A binder for this globin from Nitrososphaerota has to solve a problem of mixed chemistry. The site is mostly helical, and it sets aromatic rings and histidines beside acidic and basic side chains and a stretch of exposed backbone. Covering nonpolar surface is generally favorable, but any polar group that loses its water along the way needs a new partner.

The target sequence is: MVEKIVSPAVFGGGSDFRNLLKDIEERYSEAFAELGPGVLQHFKHLIDCVDEFFNLLADPKTDFRVKLMDYAKIKSDVFELCRFYARWLGNPLMERLEAEIYGILEEAMDWWRQHLIGEMEGS

The starting design, a minibinder of 63 residues, is: EEEEDELDEEEMKDFIAFVLRWQRRYKNDFGLEVIKDLINYYPDKADEILELLEEAIEEEEEE

Computed backbone of the complex, before any changes:
């Protein structure tokens, strides 16, 4: 009955979330690039920060309190970046970007809670 | 026509502080590239932006 579960007990690789994140990067980079190369680098670095958060989330040796604090931190970083750049790129575009990243973050957190609470028994 | 997107001094100060904190956290210099992009976008405010940048750097050094 139980299907083969994905990789061992950690959120390794997280290819589904990273693919979604890569897609976001590709769809929004041109807008940030119009403001300049530094602004584009800032946006790409936010993407890298979210990617690094996935590594933290997947590390079983990291205390859950550290994961929750970093989750709150990265959400704040996403919010502030989008809030500031909305002045130049527009509220609708930045609200959409924020919502897309938050959606991925929420799905990753849900996966982590299920993984932490349940065994590798399948969803 | 008075709807021109006037950059508020407080917003500019907050943005600069945000960029500097980000640069410090990750130990790179692209934050200064962002400030250069800001100056290019508002060249008539370059002196104000640089003054705010200097103030923000001094505040960061007080920790």
């Amino acid at each position: 009955m139980v299907e083969k579960i994905v990789s061992p007990a950690v959120f390794g690789g997280g290819s589904d979330f990273r693919n979604l994140l890569k897609d976001i990067e590709e769809r929004y980079s041109e807008a940030f690039a119009e403001l300049g190369p530094g602004v584009l680098q800032h946006f790409k670095h936010l993407i890298d920060c979210v990617d690094e958060f996935f590594n933290l989330l997947a590390d079983p040796k990291t205390d859950f309190r550290v994961k929750l604090m970093d989750y709150a931190k990265i959400k704040s970083d996403v919010f502030e970046l989008c809030r500031f750049y909305a002045r130049w790129l527009g509220n609708p575009l930045m609200e959409r970007l924020e919502a897309e990243i938050y959606g991925i973050l929420e799905e990753a957190m849900d996966w982590w809670r299920q993984h932490l609470i349940g065994e590798m028994e399948g969803s | 026509e008075e709807e021109e997107d006037e950059l508020d001094e407080e917003e500019m100060k907050d943005f600069i502080a945000f960029v500097l904190r980000w640069q410090r956290r990750y130990k790179n210099d692209f934050g200064l590239e962002v400030i250069k992009d800001l100056i290019n976008y508002y060249p008539d405010k370059a002196d104000e932006i640089l003054e705010l940048l200097e103030e923000a750097i001094e505040e960061e050094e007080e920790e």

Everything said here about structures and binding comes from computational prediction, and none of it is measured. Each round makes edits to the binder and compares the result with the baseline, the best design so far.

Round 1 changes phenylalanine 15 to methionine and tyrosine 42 to glutamine. Phe15, in the binder's first helix, rests against the target's Phe84, Tyr85 and Trp88, while the binder's loop residue Tyr42 touches Trp88 and hydrogen bonds to it. Predicted affinity for this variant goes down, and the starting design remains the baseline. Met15 no longer reaches Tyr85, Gln42 touches Trp88 without the hydrogen bond, and the binder's Asp37 loses its packing against the target's Val39. Flexible chains may fit this aromatic patch less well than rings do, though the effects of the two edits cannot be separated.

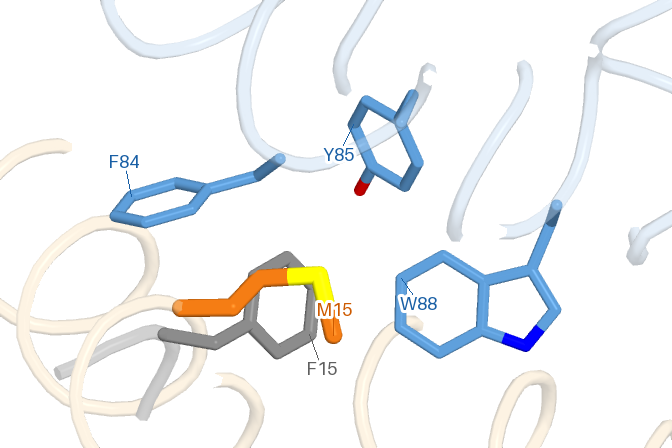
Phenylalanine 15 to methionine, with the old side chain in gray, the new one in orange, and the target's Phe84, Tyr85 and Trp88 in blue. Each close-up shows one of several predicted models, with close polar atoms joined by dashes; the text follows the consensus of the predictions, so the two can differ.

Round 2 changes aspartate 14 to leucine, at a position in the first helix that lies against the target's Phe84. With this edit, the binder is expected to bind more tightly, and the variant becomes the baseline. Leu14 touches the same ring. The likely gain is a better chemical match, since a carboxylate is costly to strip of water and a hydrocarbon covers a ring without that penalty.

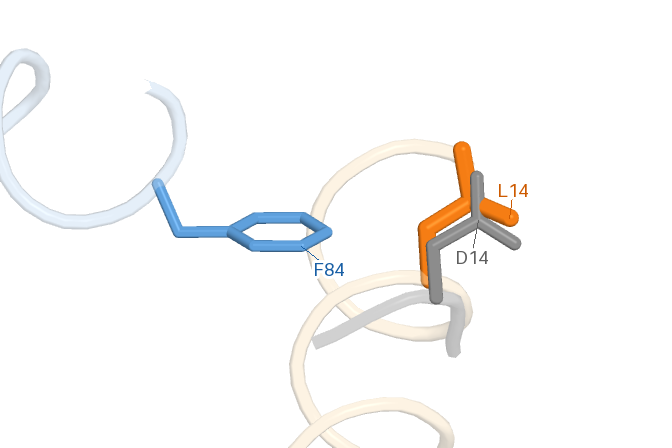
Aspartate 14 to leucine, beside the target's Phe84.

Round 3 changes phenylalanine 18 to methionine and tryptophan 22 to threonine, both in the first helix. Phe18 contacts the target's His42, Glu80, Leu81 and Phe84. Trp22 contacts the target's His42, His45, Leu46 and Asp77, with a hydrogen bond to His45. Basically, the pair pushes predicted binding sharply downward and is dropped. The variant cannot be placed reliably on the target, so its contacts are unknown. Removing both large rings plausibly hollows out the middle of the interface.

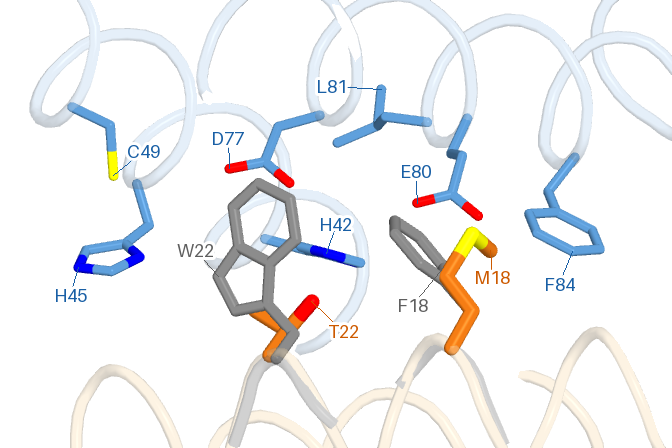
Phenylalanine 18 to methionine and tryptophan 22 to threonine, overlaid on the earlier design's pose, with the target's His42, His45, Asp77, Glu80, Leu81 and Phe84.

Round 4 changes phenylalanine 18 to lysine and phenylalanine 30 to threonine. Phe18 sits among the target's His42, Glu80, Leu81 and Phe84, and Phe30, in the binder's second helix, covers the target's Gln41, His42 and His45. Probably, going by the prediction, these edits leave the binder holding the target far less tightly, so the baseline stands. No dependable bound arrangement emerges. Lysine could in principle pair with Glu80, but it brings a charge into partly nonpolar surroundings, and threonine offers much less surface than a ring.

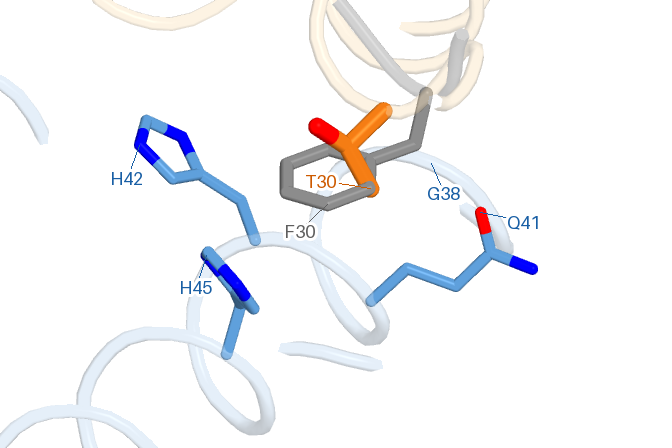
Phenylalanine 30 to threonine, overlaid on the earlier design's pose, with the target's Gly38, Gln41, His42 and His45.

Round 5 edits the same two rings, which share the target's His42 as a neighbor, changing phenylalanine 18 to leucine and phenylalanine 30 to glutamine. Predicted affinity for the variant goes down, and neither edit is kept. Leu18 touches only the target's Glu80, and Gln30 only the target's Gln41. Because leucine is nonpolar yet fails to reach His42, Leu81 and Phe84 on the target, binder position 18 seems to need size and shape as well as hydrophobicity, although Gln30 may share the blame.

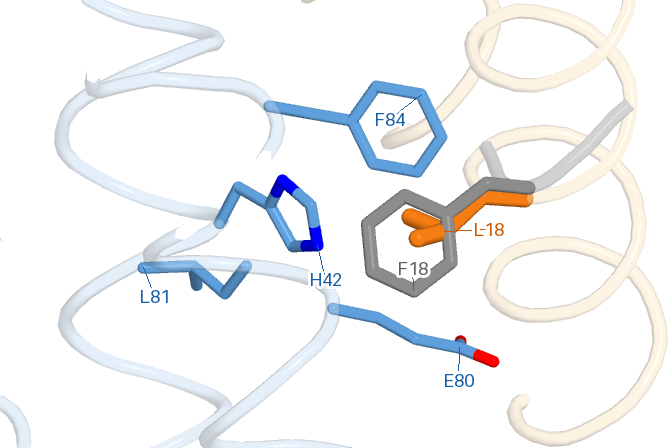
Phenylalanine 18 to leucine, among the target's His42, Glu80, Leu81 and Phe84.

Round 6 changes leucine 7 to tryptophan and tyrosine 26 to asparagine. In the baseline, Leu7 of the opening loop leans on the target's Trp88, while Tyr26 of the first helix touches the target's His45 and Cys49 and hydrogen bonds to its Asp77. With these edits, the binder is expected to bind less tightly, and both are set aside. It settles in a different pose, where Trp7 finds no lasting partner and Asn26 hydrogen bonds to the target's Ser76. That new bond apparently does not repay the lost contacts.

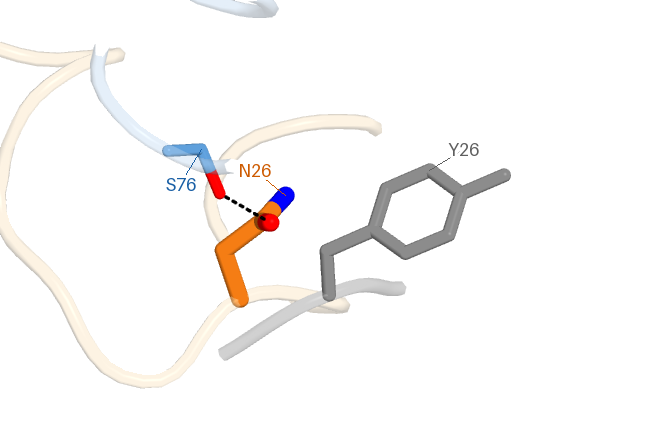
Tyrosine 26 to asparagine near the target's Ser76, with the old binder overlaid on the new pose.

Round 7 changes aspartate 8 to leucine and valine 34 to leucine. Asp8, in the opening loop, only grazes the target's Arg87, whereas Val34, in the second helix, fits against the target's Gly38, Val39 and His42. Basically, these edits push modelled binding steeply downward, and the baseline is unchanged. The binder's placement is too uncertain to give new contacts. One possibility is crowding, since a helix lying close to a glycine may have no room for a longer side chain, but the loop edit could also contribute.

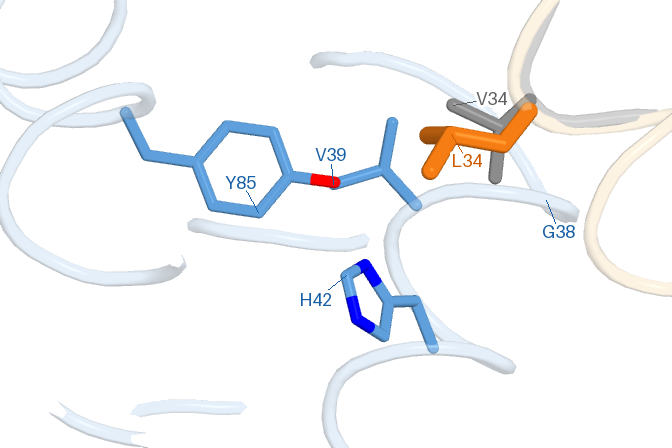
Valine 34 to leucine, with the target's Gly38, Val39, His42 and Tyr85.

Round 8 changes leucine 7 to valine and aspartate 37 to threonine. Leu7 touches the target's Trp88. Asp37, in the binder's second helix, lies against the target's Gly36 and Val39 and hydrogen bonds to the backbone of its Gly38 and Val39. Probably, as computed, the pair leaves the binder binding much less tightly, and it is discarded. The prediction offers no trustworthy complex. Backbone NH groups at the start of a helix, as here on the target, suit a carboxylate, and neutral threonine is likely a poor substitute. Valine may also fall short of Trp88.

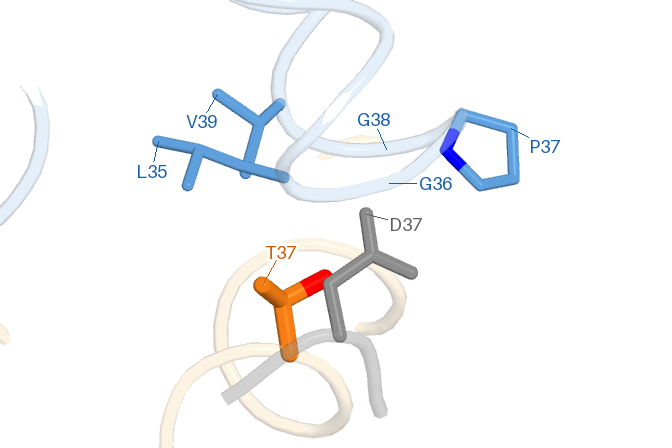
Aspartate 37 to threonine, beside the target's Leu35, Gly36, Pro37, Gly38 and Val39.

Round 9 changes arginine 21 to isoleucine in the first helix, where the arginine forms a salt bridge with the target's Glu80. Predicted affinity for the Ile21 variant goes down a long way, so arginine stays. No reliable pose is found, but the loss belongs to this edit alone. Isoleucine has neither the reach nor the charge to pair with Glu80, which suggests that the salt bridge is an important anchor.

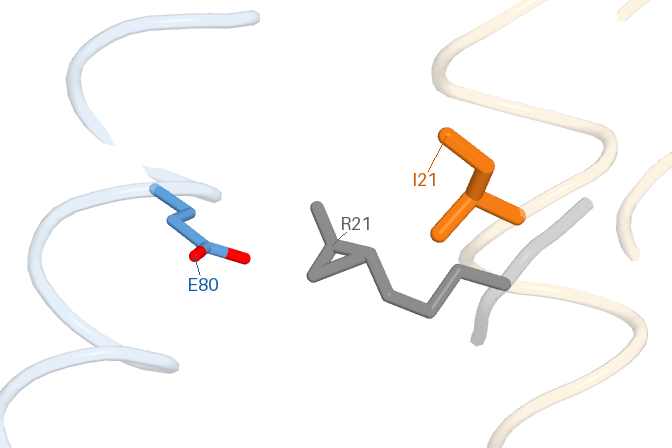
Arginine 21 to isoleucine, with the target's Glu80.

Round 10 changes phenylalanine 30 to serine and valine 34 to tryptophan. Between them, these second-helix residues cover the target's Gly38, Val39, Gln41, His42 and His45. With both edits, the binder is expected to bind far less tightly, and the baseline holds. Where the variant would sit is unclear. Serine may leave a gap while tryptophan overfills a tight spot, which would agree with the result for leucine at position 34.

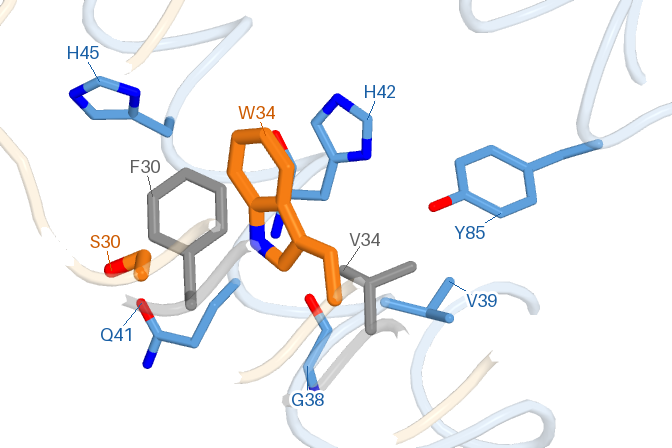
Valine 34 to tryptophan and phenylalanine 30 to serine, with the target's Gly38, Val39, Gln41, His42, His45 and Tyr85.

Round 11 changes glutamate 6 to asparagine and phenylalanine 30 to isoleucine. In the baseline, loop residue Glu6 just brushes the target's Arg87, and Phe30 lies over the target's Gln41, His42 and His45. Basically, the pair pushes predicted binding upward, and both edits enter the baseline. Asn6 makes a backbone hydrogen bond with Arg87, and Ile30 stays in touch with both histidines. Isoleucine may preserve nonpolar cover that threonine, glutamine and serine cannot supply, but either edit could account for the gain.

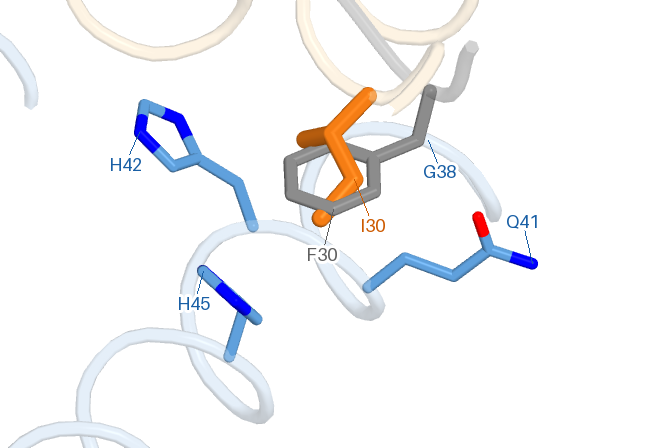
Phenylalanine 30 to isoleucine, with the target's Gly38, Gln41, His42 and His45.

Round 12 changes glutamate 1 to serine at the start of the chain and aspartate 29 to lysine in the second helix. Neither old residue has a persistent contact with the target. Probably, these edits leave the modelled binder binding more tightly, and both are carried forward. The new residues make no persistent contact either, so the contacts do not explain the result. Reduced repulsion within a very acidic binder is one guess.

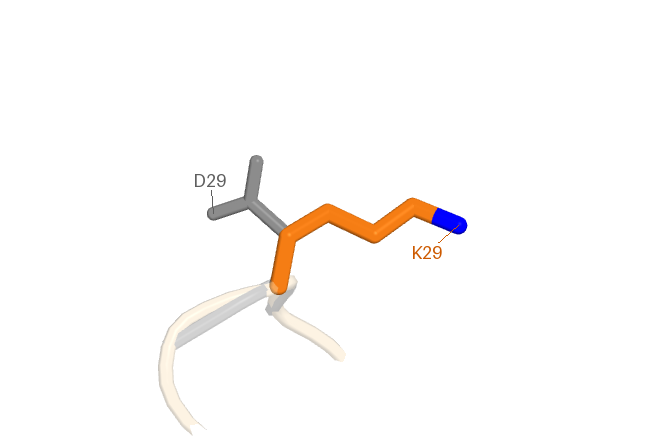
Aspartate 29 to lysine, with no target residue near enough to draw.

Round 13 changes asparagine 28 to tyrosine, in the loop between the first two helices, where the asparagine lightly touches the target's His45. Predicted affinity for the Tyr28 variant goes down, and the edit is left behind. The binder's Tyr28 and Trp22 now press against His45, and its Tyr26 against the target's Asp77. However, the binder's Ile30 loses His45, and its Arg25 comes near the target's Lys73, another positive charge. The added packing seems to cost more in rearrangement than it earns.

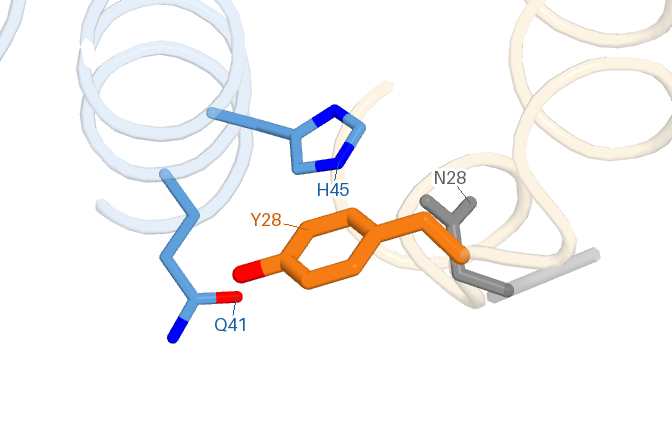
Asparagine 28 to tyrosine, beside the target's Gln41 and His45.

Round 14 changes aspartate 5 to serine and glutamate 33 to alanine. Asp5, in the opening loop, forms a salt bridge with the target's Arg87, and Glu33, in the second helix, skims the target's Gly38 and Gln41. With these edits, the binder is expected to bind about as tightly, so the baseline is retained. Ser5 has only glancing contact with the target's Arg87 and Trp88, and Ala33 skims the same residues as before. This salt bridge appears dispensable, perhaps because the binder's Glu11 also pairs with Arg87.

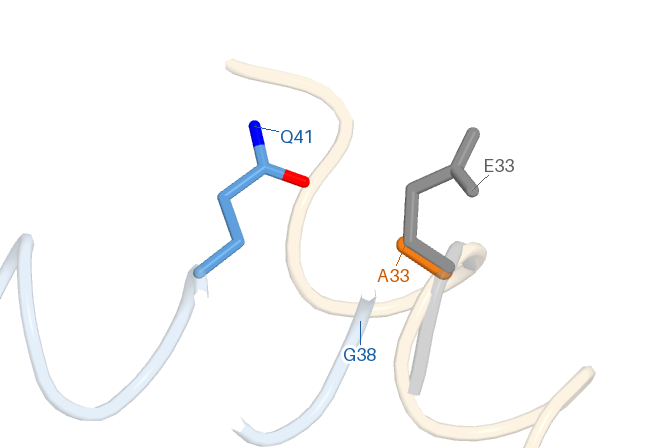
Glutamate 33 to alanine, near the target's Gly38 and Gln41.

Round 15 changes glutamate 48 to leucine and glutamate 62 to alanine, both in the third helix and without regular target contact. Basically, the pair pushes predicted binding nowhere much, and it is not adopted. The new side chains also stay clear of the target. Removing negative charge, it seems, is not enough in itself to help.

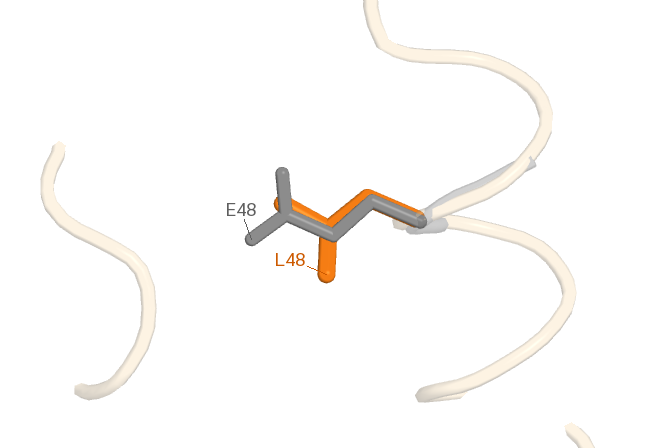
Glutamate 48 to leucine, with no target residue close enough to show.

Round 16 combines leucine 7 to glutamate with asparagine 28 to tyrosine. Of these loop residues, Leu7 now rests on the target's Arg87 and Trp88, and Asn28 grazes its His45. Probably, by this prediction, the edits leave the binder binding far less tightly, and neither is taken up. Tyr28 reshuffles the packing around His45 much as before, while Glu7 has no stable hold on the target. The binder's Asp8 gains a salt bridge to Arg87, but its Asn6 and Glu11 lose their bonds to that residue. Since Tyr28 alone does less harm, the extra loss points to Glu7, which likely removes a nonpolar anchor for the loop.

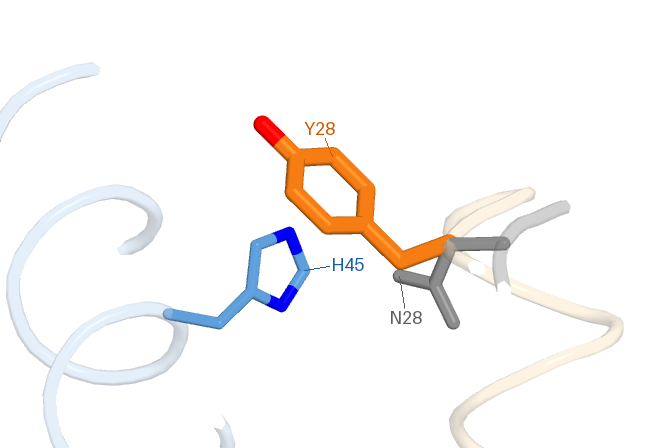
Asparagine 28 to tyrosine, with the target's His45.

Round 17 changes aspartate 37 to isoleucine and leucine 38 to tyrosine in the second helix. Asp37 hydrogen bonds to the backbone of the target's Gly38 and Val39, and the binder's Leu38 touches the target's Trp88. Predicted affinity for this variant drops sharply, and the baseline stays. There is no credible pose to inspect. Isoleucine's side chain cannot accept hydrogen bonds, which fits the need for a carboxylate inferred in round 8, though tyrosine might also crowd Trp88.

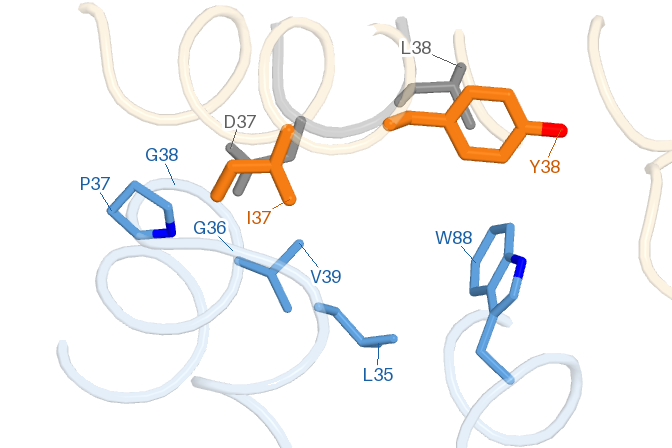
Aspartate 37 to isoleucine and leucine 38 to tyrosine, overlaid on the earlier design's pose, with the target's Leu35 through Val39 and Trp88.

The best design overall is the baseline from round 12, which is predicted to bind far better than the start. It carries glutamate 1 to serine, glutamate 6 to asparagine, aspartate 14 to leucine, aspartate 29 to lysine and phenylalanine 30 to isoleucine.

Its sequence is: SEEEDNLDEEEMKLFIAFVLRWQRRYKNKIGLEVIKDLINYYPDKADEILELLEEAIEEEEEE

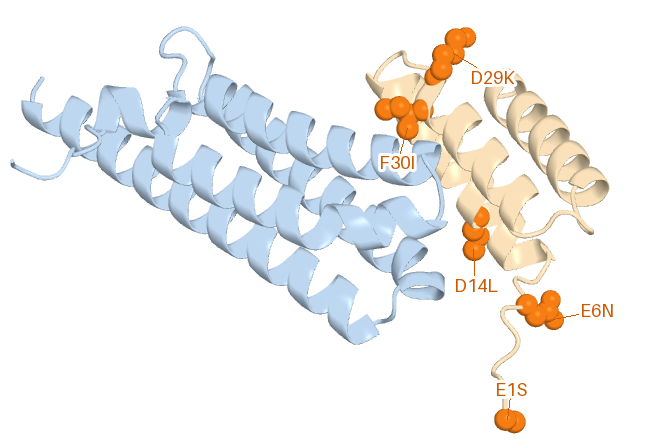
The whole final complex, with the target in pale blue, the binder in pale orange, and the side chains that differ from the start as orange spheres.

Against this target, the predictions favor a first helix with large aromatic side chains at binder positions 15, 18, 22 and 26, spanning the surface from the target's Trp88 and Phe84 to its His42 and His45. They favor leucine at binder position 14 against Phe84, leucine at 7 beside Trp88, a sizable nonpolar residue such as isoleucine at 30, and a compact valine at 34. The polar anchors appear to be the binder's Arg21, paired with the target's Glu80, and its Asp37, facing the backbone of the target's Gly38 and Val39. The evidence is most direct for positions 14 and 21, since most others change only in pairs. The predictions argue against shrinking the first helix's rings, removing either polar anchor, placing a polar residue at 30 or an acid at 7, and adding bulk at 28 or 34.